Q: What is the target, and how does the starting design sit on it? The sequences are these.

Target, the acetolactate synthase small subunit from Bacteroidota: MKRYTIFVITENFIGILNRITIIFTRRGINIDALTASESRLEGIHRITIEVTASEDTVIQLVNQIEKIIDVIKAFYHEDESVVYQEIALYKIPVSRLDGGLEKIIRQHNAKIIAAEPDFVVLELTGHKEQTQELLEILKGYGLLEFARSGRVAVAKRMLTIDSFVK

Starting design, a minibinder of 68 residues: GKTYTFGREDGEDVVRDDKGNILAKMKSKELNDILKAADKLQKALKKNPDAVYELTKNKDGSITVKPI

Co-folded model of the target and the binder:
């Protein structure tokens, strides 16, 4: 069992999500996370699916997804074959902004992106483990609000959306 | 926006936009439940894009989409 990222290039992403989900559900496979983004080609959407399964299962999932009429292409990579990030935002009271917190911000490569009279907002871009580690630390500083974008990923291979659209 | 993220937060399924705003949530044990209703959610957002939606799984397996 490994973590895989399945990429789906499609013309009709919302209408396809139910069909994709049925494929996973019938095999008893939970989707760990899904992000849908517009590709650089107008009207073409990119769906990124995180799943933990055997490779044989992932191959079968990808083959079934490619049979959906609006799907242009589907393929998969393990984590070592993708470049990915997420963005996290953390709202902290100004009363808790001290030298210890400033050191934590610097050590984690976070930055202050907004400052109001009563609170600051910190930003961290990285892997989920990094943003989660900072989240747990900042809970000790009176964390007021937390938001996370989800994974944005591209394959490490030199393949483009254009090479799949015909 | 043009990016939607489906993930699990604090025991719920949550849909967020590219700015991190919550668009919908559903009390569920697995993400597949909210994903099954993505087309119903899209239709609701097109009718009222400023609303936030709560999704509920009914006993017959159907999913109800209501604005909060």
């Amino acid at each position: 069992m490994k973590r895989y990222t399945i990429f789906v290039i499609t013309e009709n992403f919302i209408g396809i999500l139910n069909r994709i989900t049925i494929i996973f559900t019938r095999r008893g496979i939970n989707i760990d996370a899904l992000t849908a983004s517009e590709s650089r080609l107008e009207g073409i959407h990119r769906i990124t699916i995180e799943v933990t399964a055997s490779e044989d299962t992932v191959i079968q999932l990808v083959n079934q997804i490619e049979k959906i009429i609006d799907v242009i292409k589907a393929f998969y990579h393990e984590d070592e074959s993708v470049v990915y990030q997420e963005i996290a935002l953390y709202k902290i009271p100004v009363s808790r902004l001290d030298g210890g917190l400033e050191k934590i911000i610097r050590q984690h490569n976070a930055k202050i992106i907004a400052a109001e009279p009563d609170f600051v907002v910190l930003e961290l871009t990285g892997h989920k483990e990094q943003t989660q580690e900072l989240l747990e630390i900042l809970k000790g500083y009176g964390l007021l609000e937390f938001a996370r974008s989800g994974r944005v990923a591209v394959a490490k291979r030199m393949l483009t959306i254009d090479s799949f659209v015909k | 926006g043009k990016t939607y993220t489906f993930g699990r937060e604090d025991g719920e399924d949550v849909v967020r936009d590219d700015k991190g705003n919550i668009l919908a949530k559903m009390k569920s044990k697995e993400l597949n439940d909210i994903l099954k209703a993505a087309d119903k959610l899209q239709k609701a957002l097109k009718k009222n894009p400023d609303a936030v939606y709560e999704l509920t799984k009914n006993k017959d397996g159907s999913i109800t989409v209501k604005p909060i």

A: The predictions cannot place the starting design on the target with any certainty. All structures and binding effects described here are computed, and none should be taken as an experimental result. Each step is compared with the parent sequence, meaning the best design up to that point.

Q: What does D39V do?

A: Binder Asp39 lies in the helix and has no assignable partner. The replacement underperforms in silico and is dropped. The binder's placement remains uncertain, so contacts cannot explain the result.

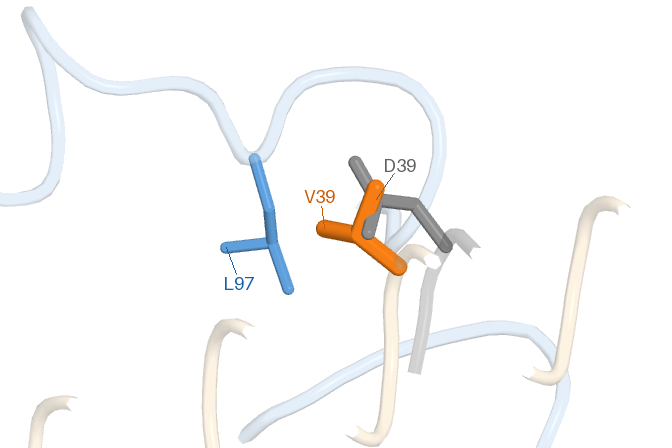
D39V is shown near target Leu97 with the old binder overlaid on the new pose, the old side chain gray, the new one orange and the target blue. The close-ups each come from a single predicted structure, whose polar contacts are dashed; some don't hold up in repeat predictions, and the text doesn't count them.

Q: What about T5Q+L35V?

A: Binder Thr5 is in the first strand and Leu35 in the helix, neither with defined contacts. Predicted binding is far stronger, and this becomes the parent sequence. The binder now has a definite pose, with its Gln5 hydrogen bonding to the backbone of target Gly150 and its Val35 resting against target Thr21. A longer polar reach and a more compact helix face could both help, but their effects cannot be separated.

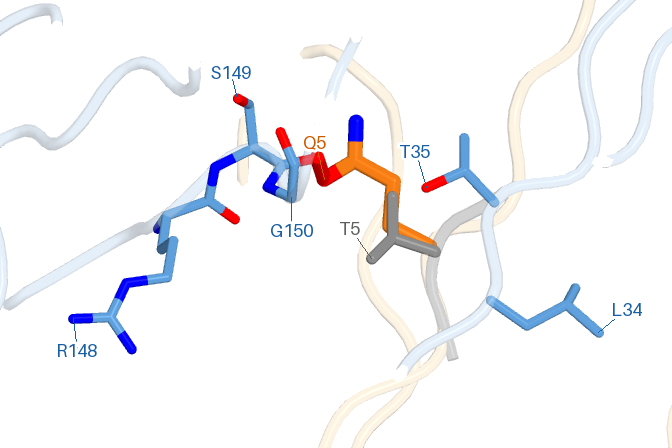
T5Q is shown with target Leu34, Thr35, Arg148, Ser149 and Gly150.

Q: How does D39A fare?

A: Binder Asp39 only grazes target Ile14 from the helix. Even so, alanine is predicted to be very damaging, and the pose becomes uncertain. So faint a contact does not explain the loss, though the charge may matter.

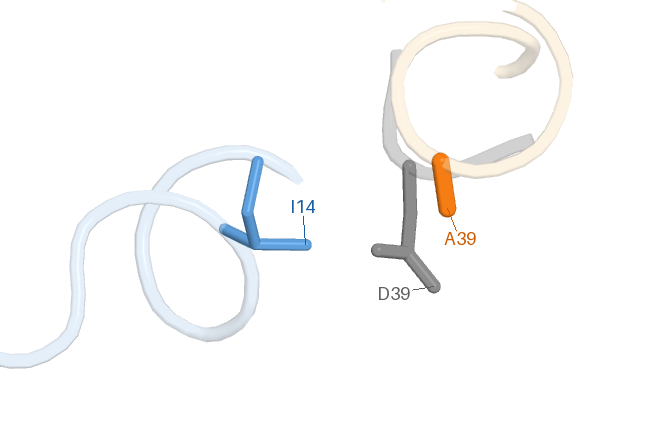
D39A is shown beside target Ile14.

Q: What happens with G7T+K36S?

A: Binder Gly7, in the first strand, has no lasting contact, while Lys36 in the helix lies against target Thr21. The pair is predicted to stabilize the complex and is carried forward. Binder Thr7 hydrogen bonds to the backbone of target Arg148 and touches target Ser149, and binder Ser36 keeps the Thr21 contact.

Elsewhere, binder Glu9 gains contact with target Ala147 and a hydrogen bond to the Arg148 backbone. Binder Val35 reaches target Leu17, while binder Glu30 leaves target Asn30. Firmer attachment of the strand is a plausible reason for the gain, although neither replacement is tested alone.

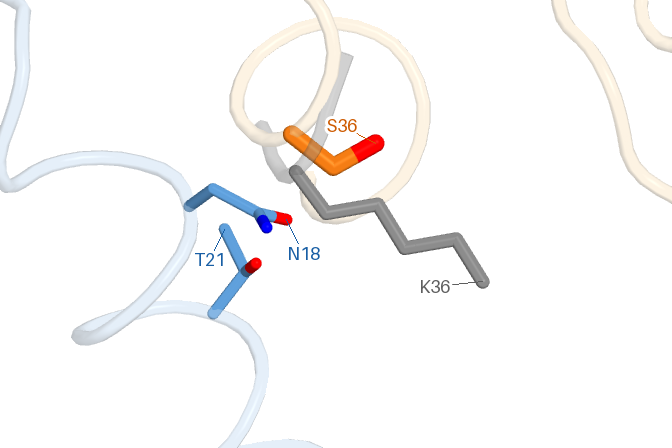
K36S is shown with target Asn18 and Thr21.

Q: And G1Y+D10P?

A: Both are binder loop positions. Gly1 hydrogen bonds through its backbone to target Glu38, and Asp10 brushes target Phe146. This step is disfavored by the calculation. Binder Tyr1 lies against target Ser39 and Arg40, and binder Pro10 against Phe146. These contacts may not make up for the lost hydrogen bond, or proline may strain its loop.

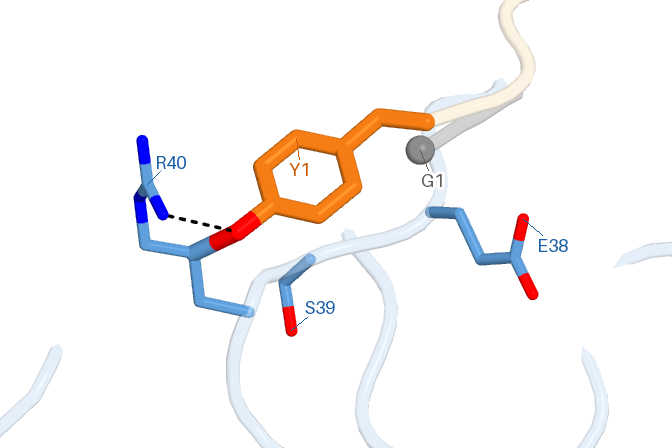
G1Y is shown with target Glu38, Ser39 and Arg40.

Q: What does S36W do?

A: Binder Ser36 sits where the helix meets target Thr21. Tryptophan is predicted to destabilize the complex severely, leaving no reliable pose. Both serine and flexible lysine fit here, which suggests that the trouble is the rigid bulk of the ring.

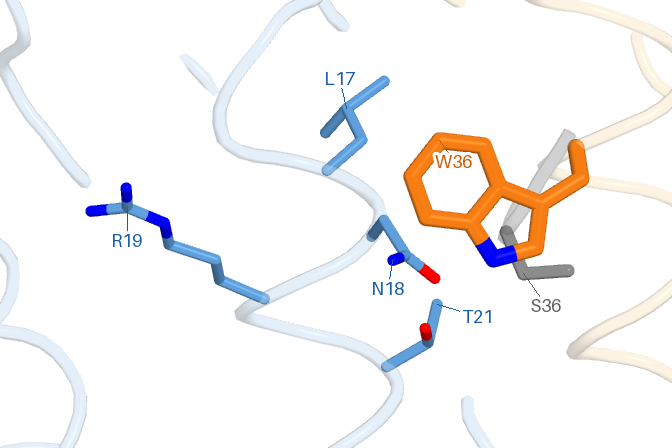
S36W is overlaid on the earlier pose, with target Leu17, Asn18, Arg19 and Thr21.

Q: How about L31F+D39W?

A: In the binder helix, Leu31 nestles against target Ile31 and Ala33, and Asp39 skims target Ile14. Predicted binding is far weaker, and the binder loses its defined placement. Two large rings may crowd the helix face, but this step cannot divide the blame between them.

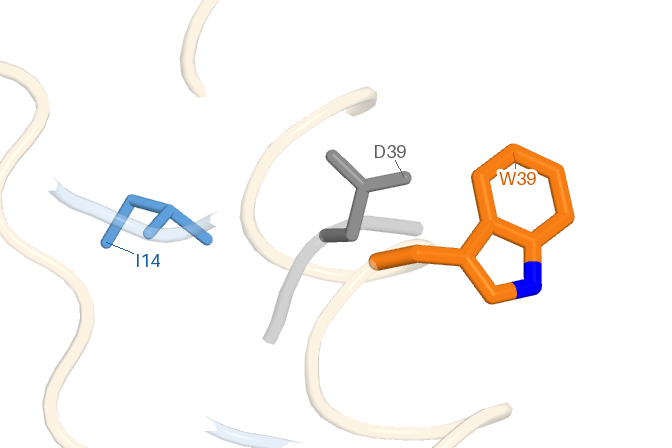
D39W is overlaid on the earlier pose, beside target Ile14.

Q: What comes of N21K?

A: Binder Asn21 is in a loop with no persistent target contact. Lysine is predicted to be tolerated, with essentially no change, and the parent sequence stays as it is. The new side chain finds no partner either, which is probably why its charge matters little.

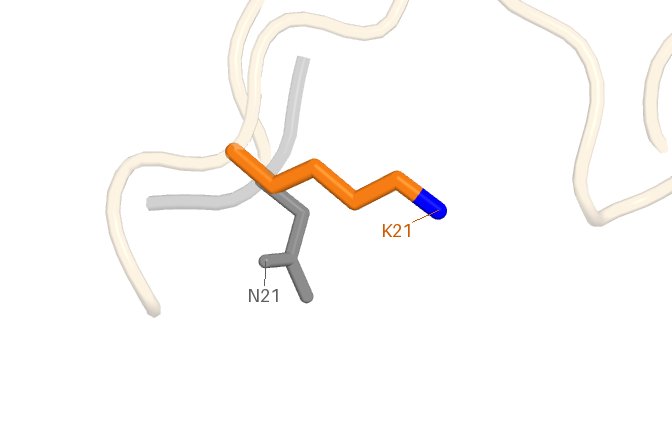
N21K is shown with no target residue near enough to draw.

Q: What about V35L+Q42E?

A: Binder Val35 touches target Leu17 and Thr21, and binder Gln42, farther along the helix, touches target Ile14. The pair underperforms in silico by a wide margin. Binder Leu35 meets target Thr21, Ile31 and Leu34, while Glu42 stays on Ile14. Three other interactions disappear: the hydrogen bond from binder Glu9 to target Arg148, and the packing of binder Asn32 on target Ile31 and of binder Ser36 on target Thr21.

The longer leucine may wedge the helix out of position. That would fit its presence in the poorly placed starting design, though the glutamate could also contribute.

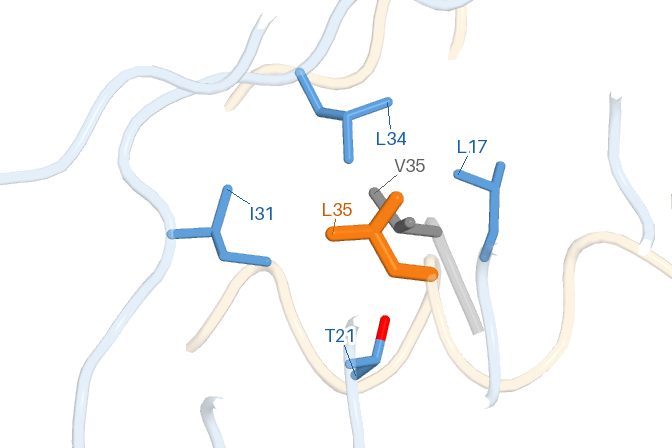
V35L is shown with target Leu17, Thr21, Ile31 and Leu34.

Q: How does G1R+N32Y turn out?

A: Binder Gly1 has its backbone hydrogen bond to target Glu38. Binder Asn32, in the helix, hydrogen bonds to target Thr25 and the backbones of target Ile29 and Ile31, and also presses against Ile31. The step is strongly disfavored by the calculation, and no dependable pose remains. A small amide can both donate and accept hydrogen bonds in a tight space, which tyrosine probably cannot reproduce. The arginine's share is unknown.

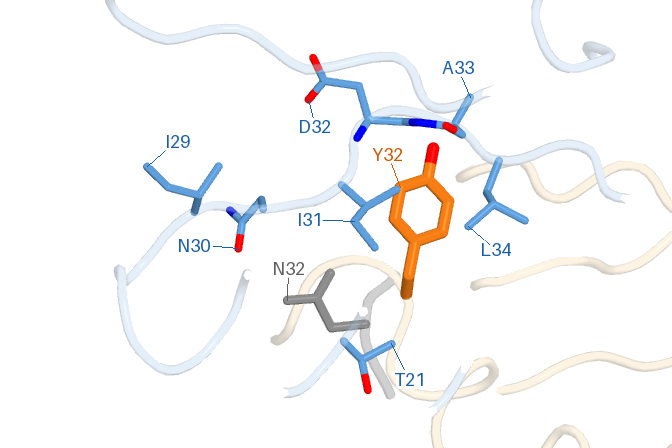
N32Y is overlaid on the earlier pose, with target Thr21 and Ile29 through Leu34.

Q: What does Y4L do?

A: Binder Tyr4, in the first strand, covers target Phe13 and Ile14 and pairs its backbone with target Ala36. With leucine, predicted binding is weaker. The backbone pairing survives, but both side-chain contacts go. Binder Lys2 also loses its backbone pairing with target Glu38, and binder Glu9 its hold on target Ala147 and Arg148, although binder Gln5 gains contact with target Ser149. The broad aromatic ring seems to help seat the whole strand.

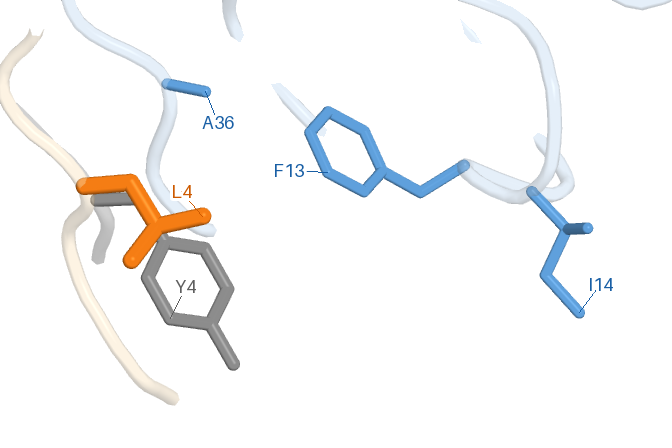
Y4L is shown with target Phe13, Ile14 and Ala36.

Q: And L31F by itself?

A: Binder Leu31 rests on target Ile31 and Ala33. Phenylalanine is predicted to be highly damaging, and the placement becomes unreliable. This replacement is therefore enough to upset the interface without D39W, probably because the ring is too wide for the site.

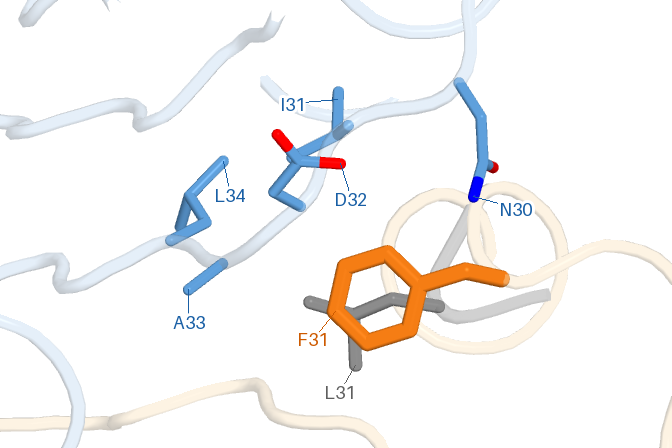
L31F is shown with target Asn30 through Leu34.

Q: What about L31W?

A: This replaces the same binder leucine against target Ile31 and Ala33. Predicted binding is again far weaker, with no settled pose. Tryptophan is larger still, supporting the inference that space here is limited.

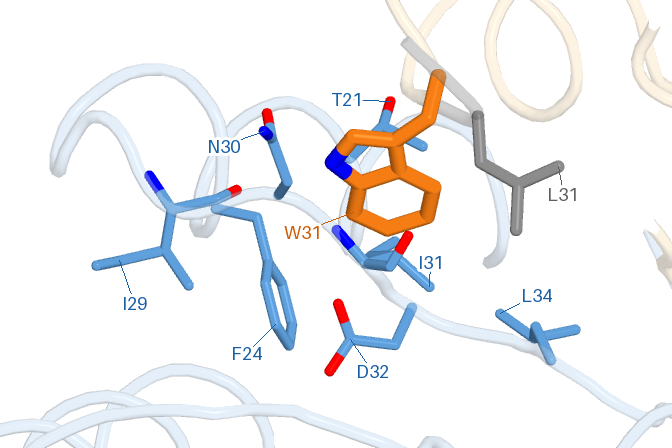
L31W is overlaid on the earlier pose, with target residues including Thr21, Phe24, Ile31 and Leu34.

Q: How does Q5S fare?

A: In the current parent sequence, binder Gln5 makes only glancing contact from its strand with target Leu34, Thr35, Ser149 and Gly150. Serine underperforms in silico. It brushes the same residues, so the contacts offer no clear explanation.

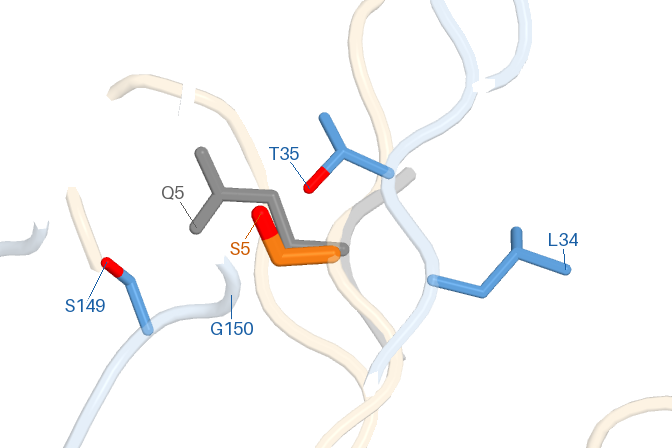
Q5S is shown with target Leu34, Thr35, Ser149 and Gly150.

Q: What happens with E9N+L31I?

A: Binder Glu9, in the first strand, touches target Ala147 and hydrogen bonds to the backbone of target Arg148. Binder Leu31 spans target Ile31 and Ala33. The pair is predicted to destabilize the complex greatly. Binder Asn9 scarcely reaches Ala147 and Arg148, and the new isoleucine keeps target Ile31 but loses Ala33. A shorter, uncharged side chain in the strand and altered branching in the helix may each cost something.

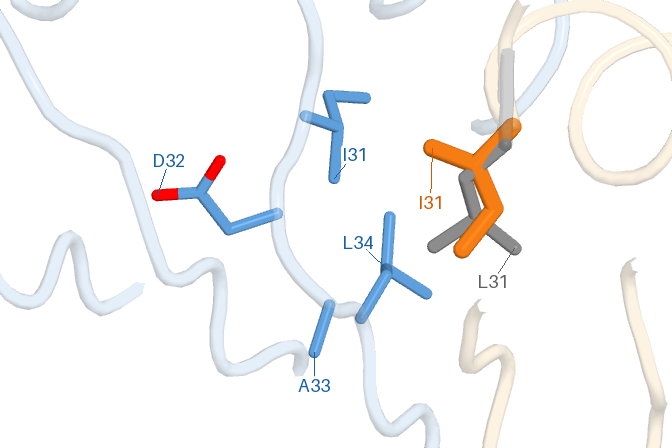
L31I is shown with target Ile31, Asp32, Ala33 and Leu34.

Q: And F6Y+E9L?

A: Binder Phe6, in the first strand, lies against target Leu17 and Leu34 and pairs its backbone with the latter. Binder Glu9 holds target Ala147 and Arg148. The calculation strongly disfavors this step. Binder Tyr6 keeps the old contacts and binder Val35 gains target Leu34, but binder Leu9 shifts to target Phe146 and makes no hydrogen bond. Losing that bond is a plausible cause, as is placing a hydroxyl among nonpolar side chains.

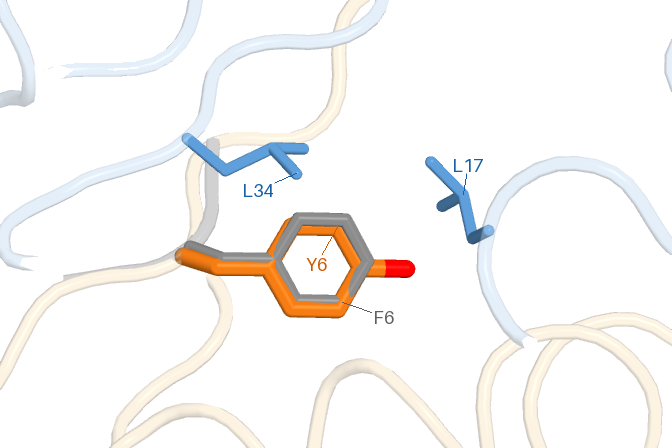
F6Y is shown with target Leu17 and Leu34.

Q: What about Y4M+E9L?

A: Binder Tyr4 covers target Phe13 and Ile14 and pairs with target Ala36, while binder Glu9 engages target Ala147 and Arg148. Predicted binding is much weaker. Binder Met4 retains Ile14 and the backbone pairing but loses Phe13, and binder Leu9 has no lasting partner. The strand probably loosens at both positions, though neither effect is isolated.

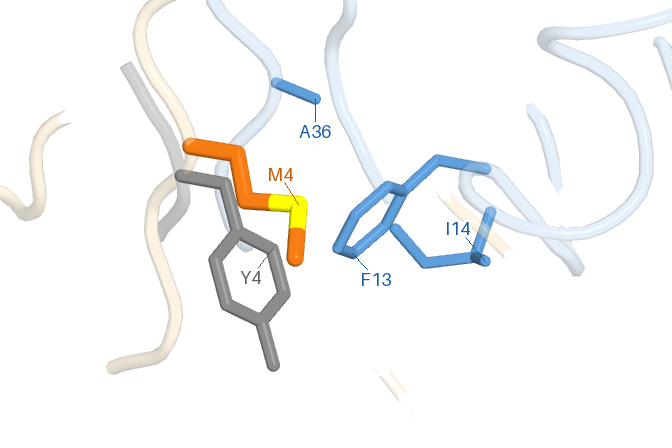
Y4M is shown with target Phe13, Ile14 and Ala36.

Q: What does Q42D do?

A: Binder Gln42 leans on target Ile14 from the helix. Aspartate is predicted to be advantageous and joins the parent sequence. It keeps the Ile14 contact, while binder Val35 loses target Leu17, so the contacts do not account for the gain. The shorter side chain or its charge may suit this spot. The earlier glutamate cannot settle which, because it comes paired with V35L.

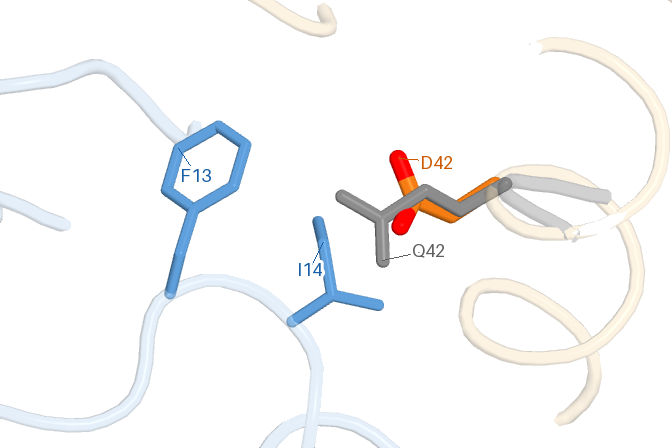
Q42D is shown with target Phe13 and Ile14.

Q: Which design is best overall?

A: It carries T5Q+G7T+L35V+K36S+Q42D. It far outperforms the starting design in silico, and its interface is predicted with confidence.

Final design: GKTYQFTREDGEDVVRDDKGNILAKMKSKELNDIVSAADKLDKALKKNPDAVYELTKNKDGSITVKPI

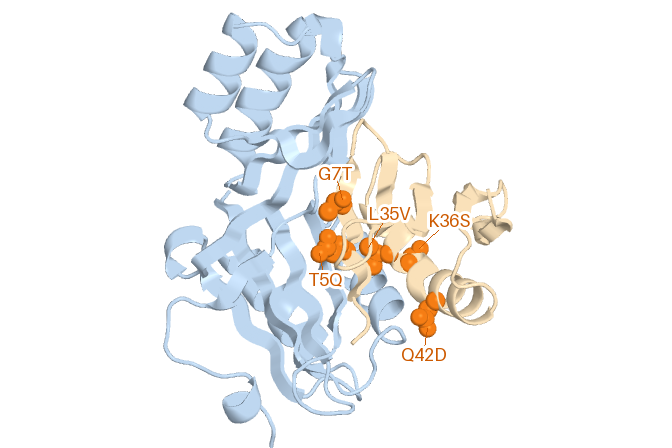
The whole final complex is shown with the target pale blue, the binder pale orange and the side chains that differ from the start as orange spheres.

Q: What does this target want from a binder?

A: The predictions favor a strand and a helix working together. Along the strand and the loop leading into it, binder Lys2, Tyr4 and Phe6 pair their backbones with target Glu38, Ala36 and Leu34, and binder Thr3 touches target Ser37. Aromatic side chains cover the nearby nonpolar surface, with Tyr4 on target Phe13 and Ile14, and Phe6 on target Leu17 and Leu34. The favored designs also have polar Gln5, Thr7 and Glu9 facing target Ala147 through Gly150, although these are not among the main final contacts.

On the helix, the predictions favor compact side chains. Binder Leu31 fits against target Ile31 and Ala33, and binder Asn32 hydrogen bonds to target Thr25 and the nearby backbone. Binder Val35 and Ser36 meet target Thr21, binder Ala38 meets target Leu17, and binder Asp42 meets target Ile14. Binder Asp39 is preferred to alanine or valine despite making little contact.

The clearest things to avoid in the binder, according to single replacements, are large rings at positions 31 and 36, leucine at 4, serine at 5 and small nonpolar residues at 39. Replacing Glu9 or Asn32, putting tyrosine at 6 or restoring Leu35 is also disfavored, but that evidence comes only from paired replacements.